# Substitutions in a minibinder against a PLAT domain-containing protein

The target is a PLAT domain-containing protein from the Patescibacteria group.

Target sequence: MAATVTIRRWTGSEDSPTKTDITSINTRANAEDAHSTGSITNSILIPAAGTNYSYWVSTRLSLDAIEGGTVDNLKWYTDGSNNFGTGVTCKGATARFYVQATGTPGTTGTQLTTEDHSSLADESTDVFEFTADSPKQVPGSTSSLGDFGDFFVYQIEIESTAASGATASETFTWKYDDSSS

Starting binder, 63 residues: QQQRRRRERRGGDNDIFEIIEIPFGPFLLKRDSDEGYTEEEREELEEIMREDRRQERRARRRR

A model of the two together, with the target as the first chain:
């Protein structure tokens, strides 16, 4: 029997984060440190010049059930093609621990950099560079229930050429090996 | 909602990998910090968000 793994988005204080199971629900990048299916008030502002950011999105796996065995070889990837729309890019990287996203609500998040995210493994890069054939390796393994492995953290970047309203959607993929039976 | 689980055998005995595909977006961009969205834009975005919740409920019934 396969292990039961879920994807959790972490938001809120680092002492007591809220961990939302996003495996079955859409989570949106907003200018707000909260999961929501969207926030009209805390949408990202398209800048007049330069770049604005979503608050970064921290995601991590959770092992919810297992009958012996191990979950390991965690990977993250995209289909390799940015179809969000003009003026919209997404960057990401792995991180060892949770750092709360910050910014100006309803306007812009703090840019995801190794300076501002103390556990980011490397500077974030365009997530569409990670594909099924060349995925991002995410450290971690577990045989015990609960959160496991490193985070994959990503952030939307918005340039002045973007259009207001809803963007298109992309698909992000977690992959893992499951030796349970 | 378009989150999916897929399971494929790899070559070794009892070794299985799994994938979980999740949508990211649509996300919401506004042109004006003071006014946000027009009433028409707001209604459209609220419908999109409501549809995502309906899709999540359908996906959970398959569990």
């Amino acid at each position: 029997m396969a292990a039961t793994v879920t994807i959790r988005r972490w938001t809120g204080s680092e002492d007591s984060p809220t961990k939302t199971d996003i495996t079955s629900i859409n989570t949106r990048a907003n200018a707000e440190d909260a999961h929501s299916t969207g926030s009209i008030t805390n949408s990202i502002l398209i800048p007049a010049a330069g770049t604005n950011y979503s608050y970064w999105v921290s995601t991590r796996l959770s092992l919810d059930a297992i009958e012996g065995g191990t979950v390991d070889n965690l990977k993250w990837y995209t289909d390799g093609s940015n179809n969000f729309g003009t003026g919209v890019t997404c960057k990401g990287a792995t991180a060892r621990f949770y750092v709360q996203a910050t910014g100006t609500p309803g306007t812009t998040g703090t840019q995801l950099t190794t300076e501002d995210h103390s556990s980011l493994a490397d500077e974030s890069t365009d997530v569409f560079e990670f594909t099924a054939d060349s995925p991002k390796q995410v450290p971690g393994s577990t045989s015990s229930l609960g959160d496991f492995g490193d985070f994959f953290v990503y952030q939307i970047e918005i340039e002045s050429t973007a259009a207001s309203g809803a963007t298109a959607s992309e698909t992000f993929t977690w992959k893992y090996d499951d030796s349970s039976s | 909602q378009q989150q999916r689980r897929r399971r494929e055998r790899r070559g070794g005995d009892n070794d299985i990998f799994e994938i979980i595909e999740i949508p990211f977006g649509p996300f919401l961009l506004k042109r004006d910090s003071d006014e946000g969205y027009t009433e028409e834009e707001r209604e459209e975005l609220e419908e999109i968000m409501r549809e995502d919740r309906r899709q999540e409920r359908r996906a959970r019934r398959r569990r």

All structures and binding effects described here are computed predictions, not measurements.

## The second strand, central loop and helix

Trial 1 combines F24W, K30M and E46F, and is predicted to bind worse than the starting design, the initial reference. In the reference, binder F24 lies against target A29, F84, Y154, I156 and F172, K30 hydrogen-bonds to the backbone of target T41 and G106, and E46 only grazes target I40. The variant cannot be placed reliably on the target. Crowding by tryptophan or loss of the lysine's bonds could contribute, but neither is tested alone.

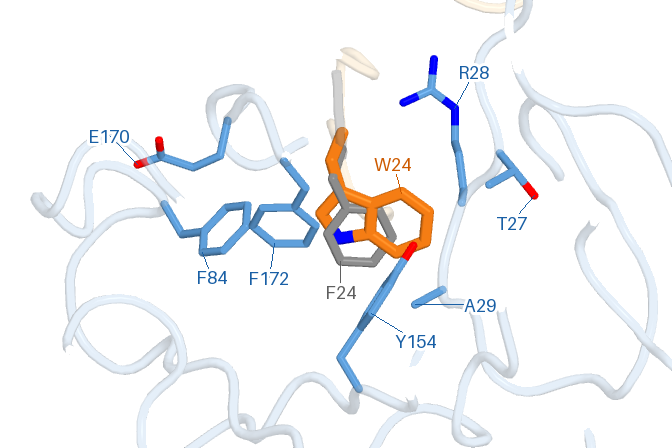
Binder F24W near target F84, Y154 and F172, with the old side chain gray, the new one orange and target residues blue. Throughout, dashed lines are the polar contacts of just the one model drawn; a bond that most other predictions lack is treated as absent in the text.

In trial 2, M49E is predicted to be neutral, and the reference stands. The methionine on the binder's helix rests on target T37, G38 and I40, whereas glutamate only brushes them. This patch appears to tolerate a polar replacement.

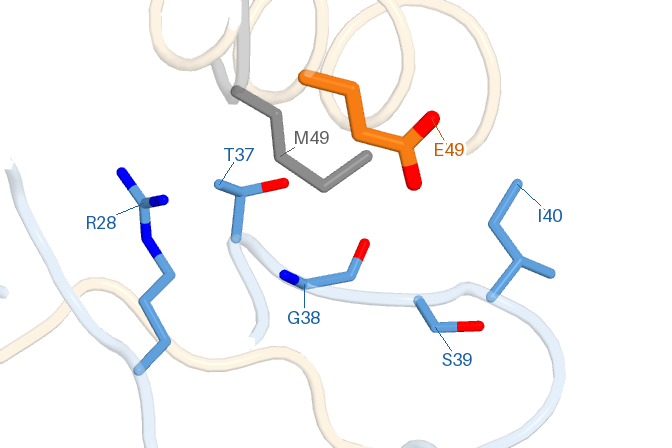
Binder M49E with target T37, G38, S39 and I40.

P26S, in trial 3, is predicted to be deleterious and is dropped. In the binder's central loop, P26 contacts target A166 and makes a backbone hydrogen bond to target R28. Serine yields no dependable model of the complex, perhaps because the proline ring helps hold the loop in shape.

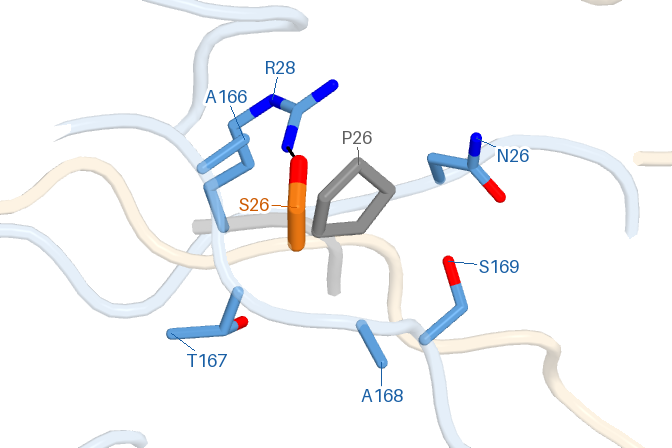
Binder P26S with target R28, A166 and S169.

Trial 4 introduces F27V, which is predicted to bind better and becomes the reference. Valine gives up the ring's contacts with target F84 and V88 but keeps those with target I156 and T167, including the backbone hydrogen bonds. Farther away, binder R63 gains a salt bridge to target D21. The smaller side chain may seat the loop more easily, although the contacts alone do not establish why.

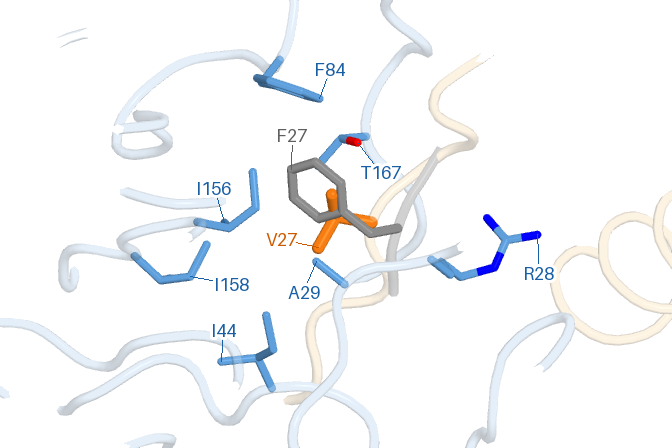
Binder F27V with target I44, F84, I156 and T167.

With G25S in trial 5, the binder is predicted to bind far worse, and glycine stays. Binder G25 makes only glancing contact with target N26, T27, R28 and S169, and the serine variant has no reliable placement. Such light contacts do not explain so large an effect, which may reflect the shape of the loop backbone.

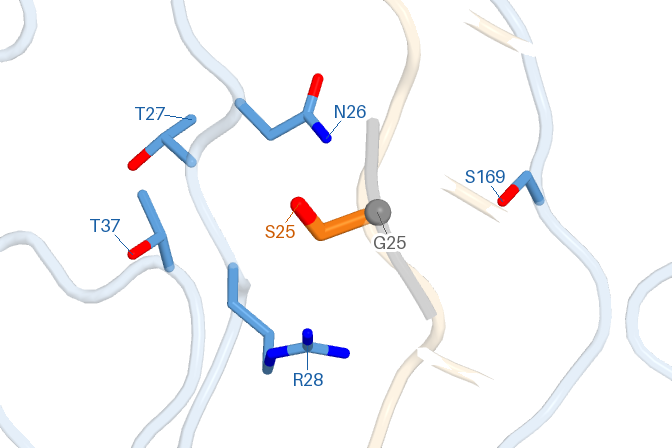
Binder G25S with target N26, T27, R28 and S169.

## The helix and neighboring contacts

Trial 6 tests Y37I, which is predicted to be deleterious and is set aside. In the loop before the binder's helix, Y37 covers target I40, S43 and G165 and hydrogen-bonds to S43. Isoleucine loses these contacts and merely skims target S164. The shorter, branched side chain probably cannot span the surface that the ring covers.

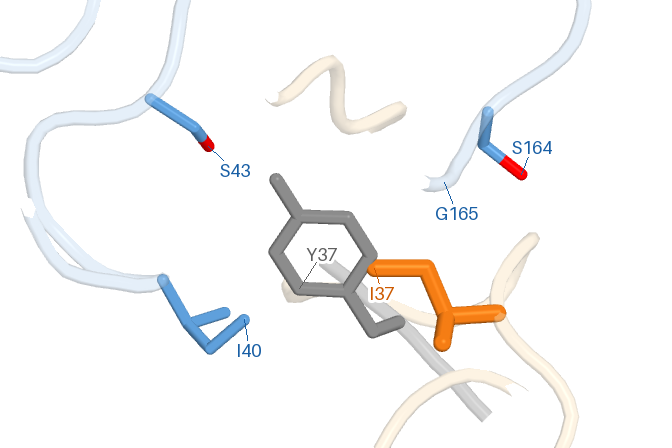
Binder Y37I with target I40, S43, S164 and G165.

In trial 7, E41L is predicted to bind worse, so the reference is unchanged. The helix glutamate lies against target S164 and hydrogen-bonds to it. Leucine cannot form that bond and stays at the fringe of target S164 and G165, suggesting that this site favors a polar partner.

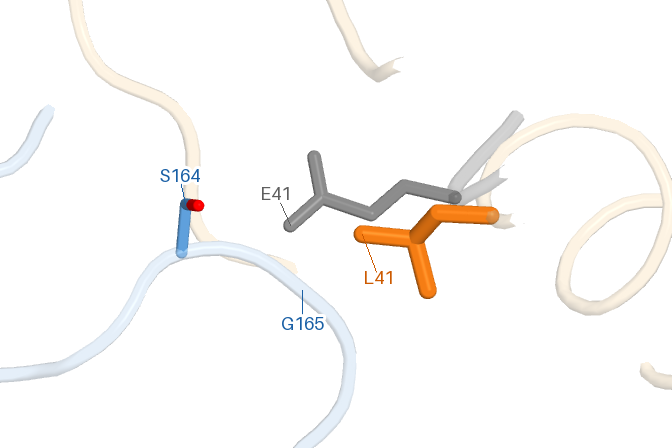
Binder E41L with target S164 and G165.

Trial 8 joins I20L, M49L and R53M, a set predicted to be neutral and not retained. On the binder's second strand, L20 keeps the isoleucine's contacts with target V5, I7 and Y176 and its backbone pairing with target W174. On the helix, L49 trades target I40 for S39, and position 53 remains marginal to target T37. Similar hydrophobic side chains seem interchangeable at 20 and 49, at least in this combination.

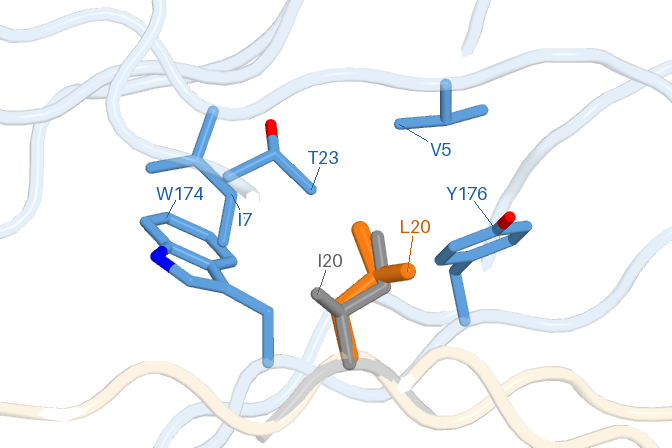
Binder I20L with target V5, I7, W174 and Y176.

For E56S in trial 9, the prediction is worse binding, and the substitution is discarded. Both residues touch target I25 from the binder's helix, but serine replaces a hydrogen bond to target H35 with one to the backbone of target N26. Binder K30 also loses its bond to target T41, and binder Y37 its contact with target G165. The cost may come from shorter reach or from these wider shifts.

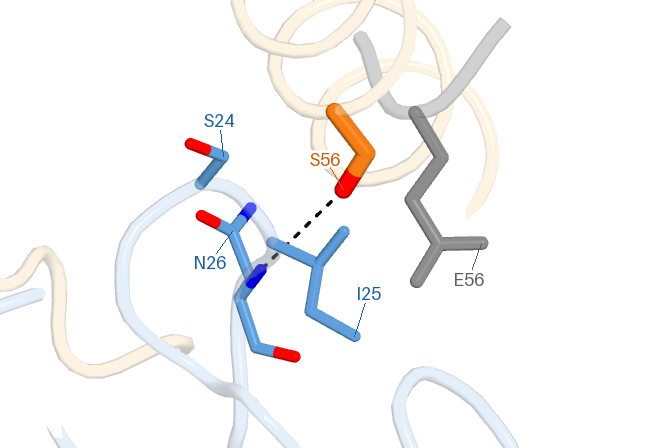
Binder E56S with target S24, I25 and N26, the old binder laid onto the new pose.

## The binder's loops

Together, R10K, L28M and K30I in trial 10 are predicted to leave binding about the same, and are not carried forward. Binder K10 preserves the salt bridge to target D177. Binder M28 keeps target R28 but loses G38 and A166. Binder I30 gives up the hydrogen bonds to target T41 and G106, yet still lies against S43 and L45 and pairs with the backbone of I44 and I46. The lysine's side-chain bonds therefore seem dispensable in this setting.

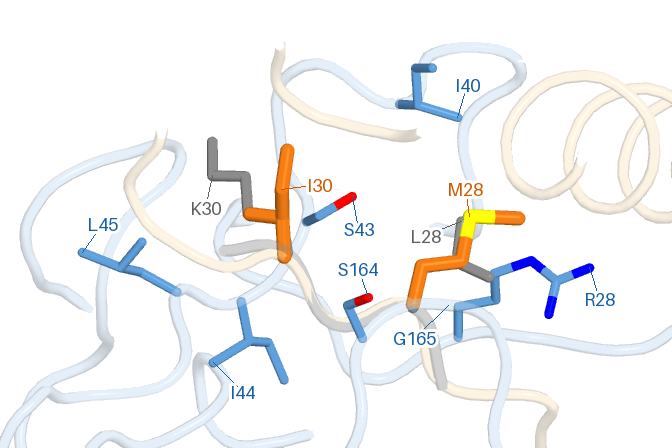
Binder K30I and L28M with target R28, S43, I44 and L45.

Trial 11 makes the single substitution L28F, which is predicted to be beneficial and joins F27V in the reference. Phenylalanine keeps the leucine's contacts with target R28 and A166 and its backbone bond to target I44, while contact with target G38 lapses. An aromatic face can interact favorably with arginine, which may account for the gain, though no new contact confirms it.

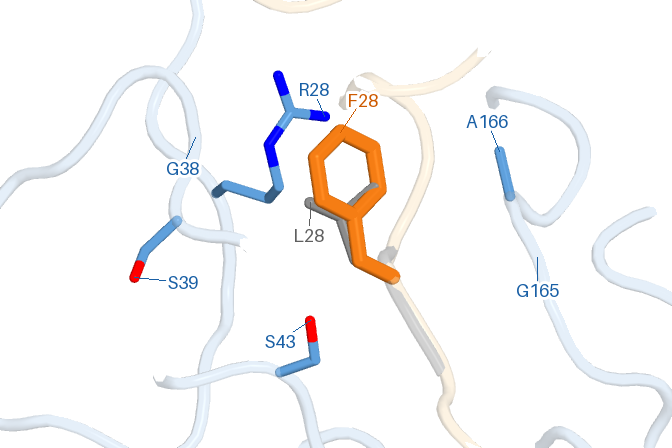
Binder L28F with target R28, G38 and A166.

E8R, in trial 12, is predicted to make no real difference and is not kept. The binder's loop glutamate has no persistent target contact, and arginine only just reaches target D177. The opposite charges probably meet too loosely to matter.

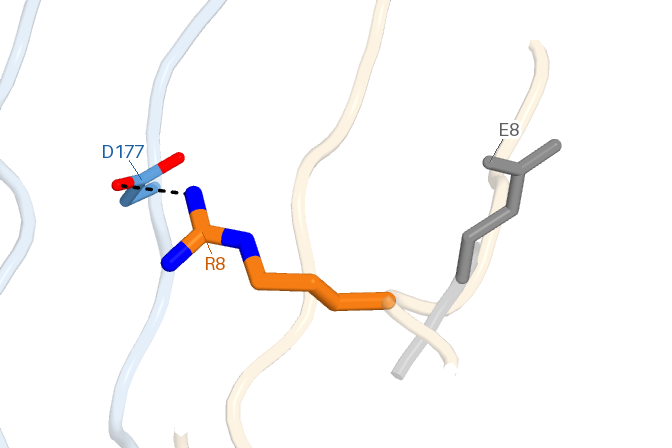
Binder E8R with target D177.

## The strands and adjoining loops

Trial 13 combines I19E, G25P and D32E; the variant is predicted to bind better and becomes the reference. Binder E19 keeps the isoleucine's contact with target K175, adds T173 and hydrogen-bonds to Y77. Where glycine made a backbone bond to target N26, P25 lies against N26, T27 and R28. Binder E32 settles on target L45, which aspartate scarcely reached. A new polar bond, a stiffer loop and longer reach could each help, but their contributions are not separated. Given the earlier serine result, position 25 seems to care about backbone shape more than the absence of a side chain.

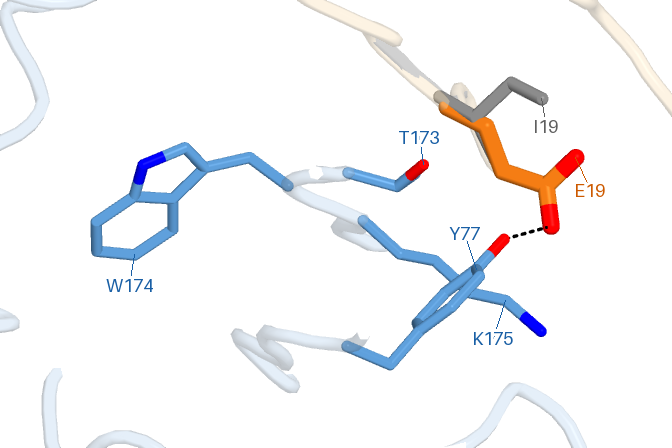
Binder I19E with target Y77, T173 and K175.

In trial 14, R9I is predicted to be neutral, leaving the reference in place. The binder's loop arginine sits near the like charge of target K175, while isoleucine makes no lasting contact. Any repulsion removed is apparently small.

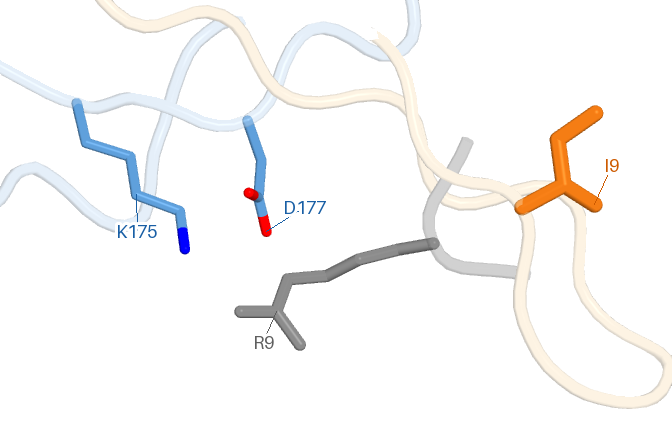
Binder R9I with target K175 and D177.

The Y37F variant of trial 15 is predicted to bind about as well as the reference and is not adopted. Phenylalanine loses the hydrogen bond to target S43 but still covers I40, S43 and G165. Set beside Y37I, this suggests that the ring matters more than the hydroxyl.

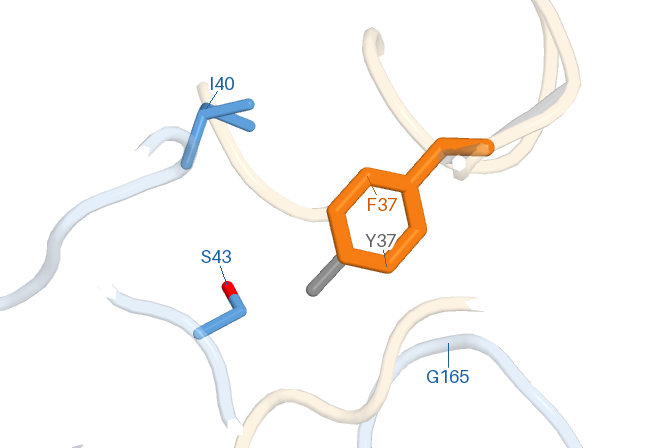
Binder Y37F with target I40, S43 and G165.

Trial 16 examines R4M, predicted to be neutral, and arginine is kept. On the binder's first strand, R4 hydrogen-bonds to the backbone of target V5, whereas methionine has no steady partner. This peripheral bond appears to contribute little.

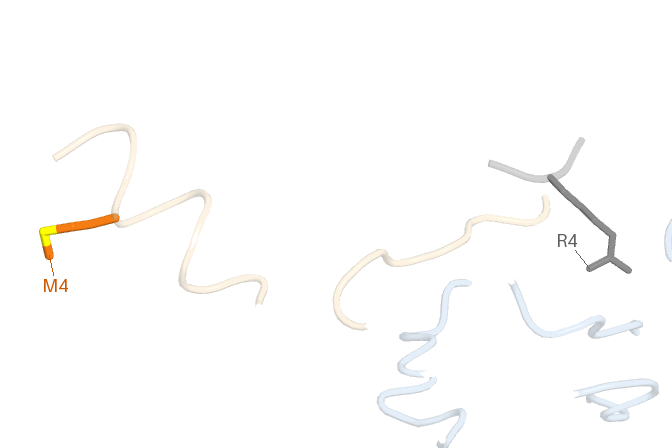
Binder R4M, with the old binder laid onto the new pose and no target residue close enough to draw.

For R9Q in trial 17, predicted binding is essentially unchanged, and the reference stands. Glutamine removes the positive charge near target K175 without forming a stable contact. As with isoleucine, relieving this charge pairing seems to offer little.

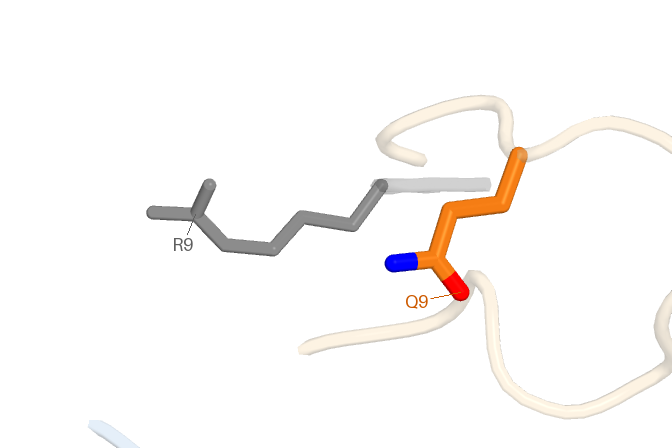
Binder R9Q, with the old binder laid onto the new pose and no target residue close enough to draw.

## The resulting interface

The best design is that of trial 13, carrying I19E, G25P, F27V, L28F and D32E. It is predicted to bind far better than the starting design, and its interface is modelled with confidence.

Final sequence: QQQRRRRERRGGDNDIFEEIEIPFPPVFLKRESDEGYTEEEREELEEIMREDRRQERRARRRR

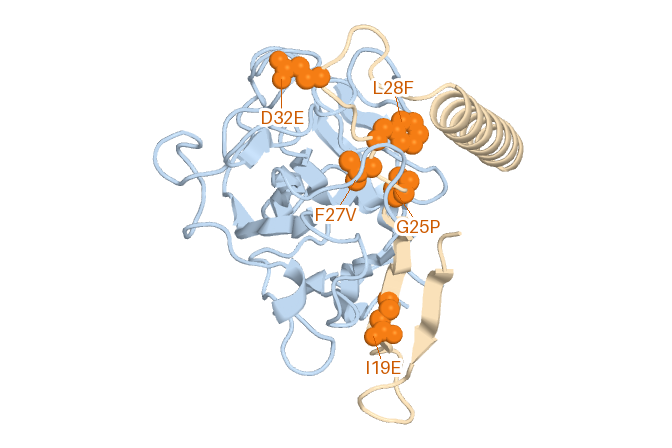
The whole final complex, with the target pale blue, the binder pale orange and side chains that differ from the start as orange spheres.

The predictions favor a binder whose strand, from position 16 to 24, pairs along the target backbone from D178 to E170. Hydrophobic side chains at binder 20, 22 and 24 meet a surface that includes target I7, F84, Y154, I156, F172 and Y176, although none is tested alone. The following loop continues the backbone pairing with target T167, G165, I44 and I46, with binder L29 against target I44, I46 and I158.

Within that loop, the predictions favor proline at 26, valine over phenylalanine at 27, and an aromatic ring at 28 beside target R28. Proline at 25 and glutamates at 19 and 32 are favored as a group. Beyond it, they favor an aromatic ring at binder 37 over target I40 and S43, and glutamates at 41, facing target S164, and 56, beside target I25.

The substitutions to avoid, on these predictions, are serine at binder 25, 26 or 56, isoleucine at 37, leucine at 41, and the combination of F24W, K30M and E46F. Binder positions 4, 8, 9 and 49 tolerate the replacements tried, with no predicted gain in binding.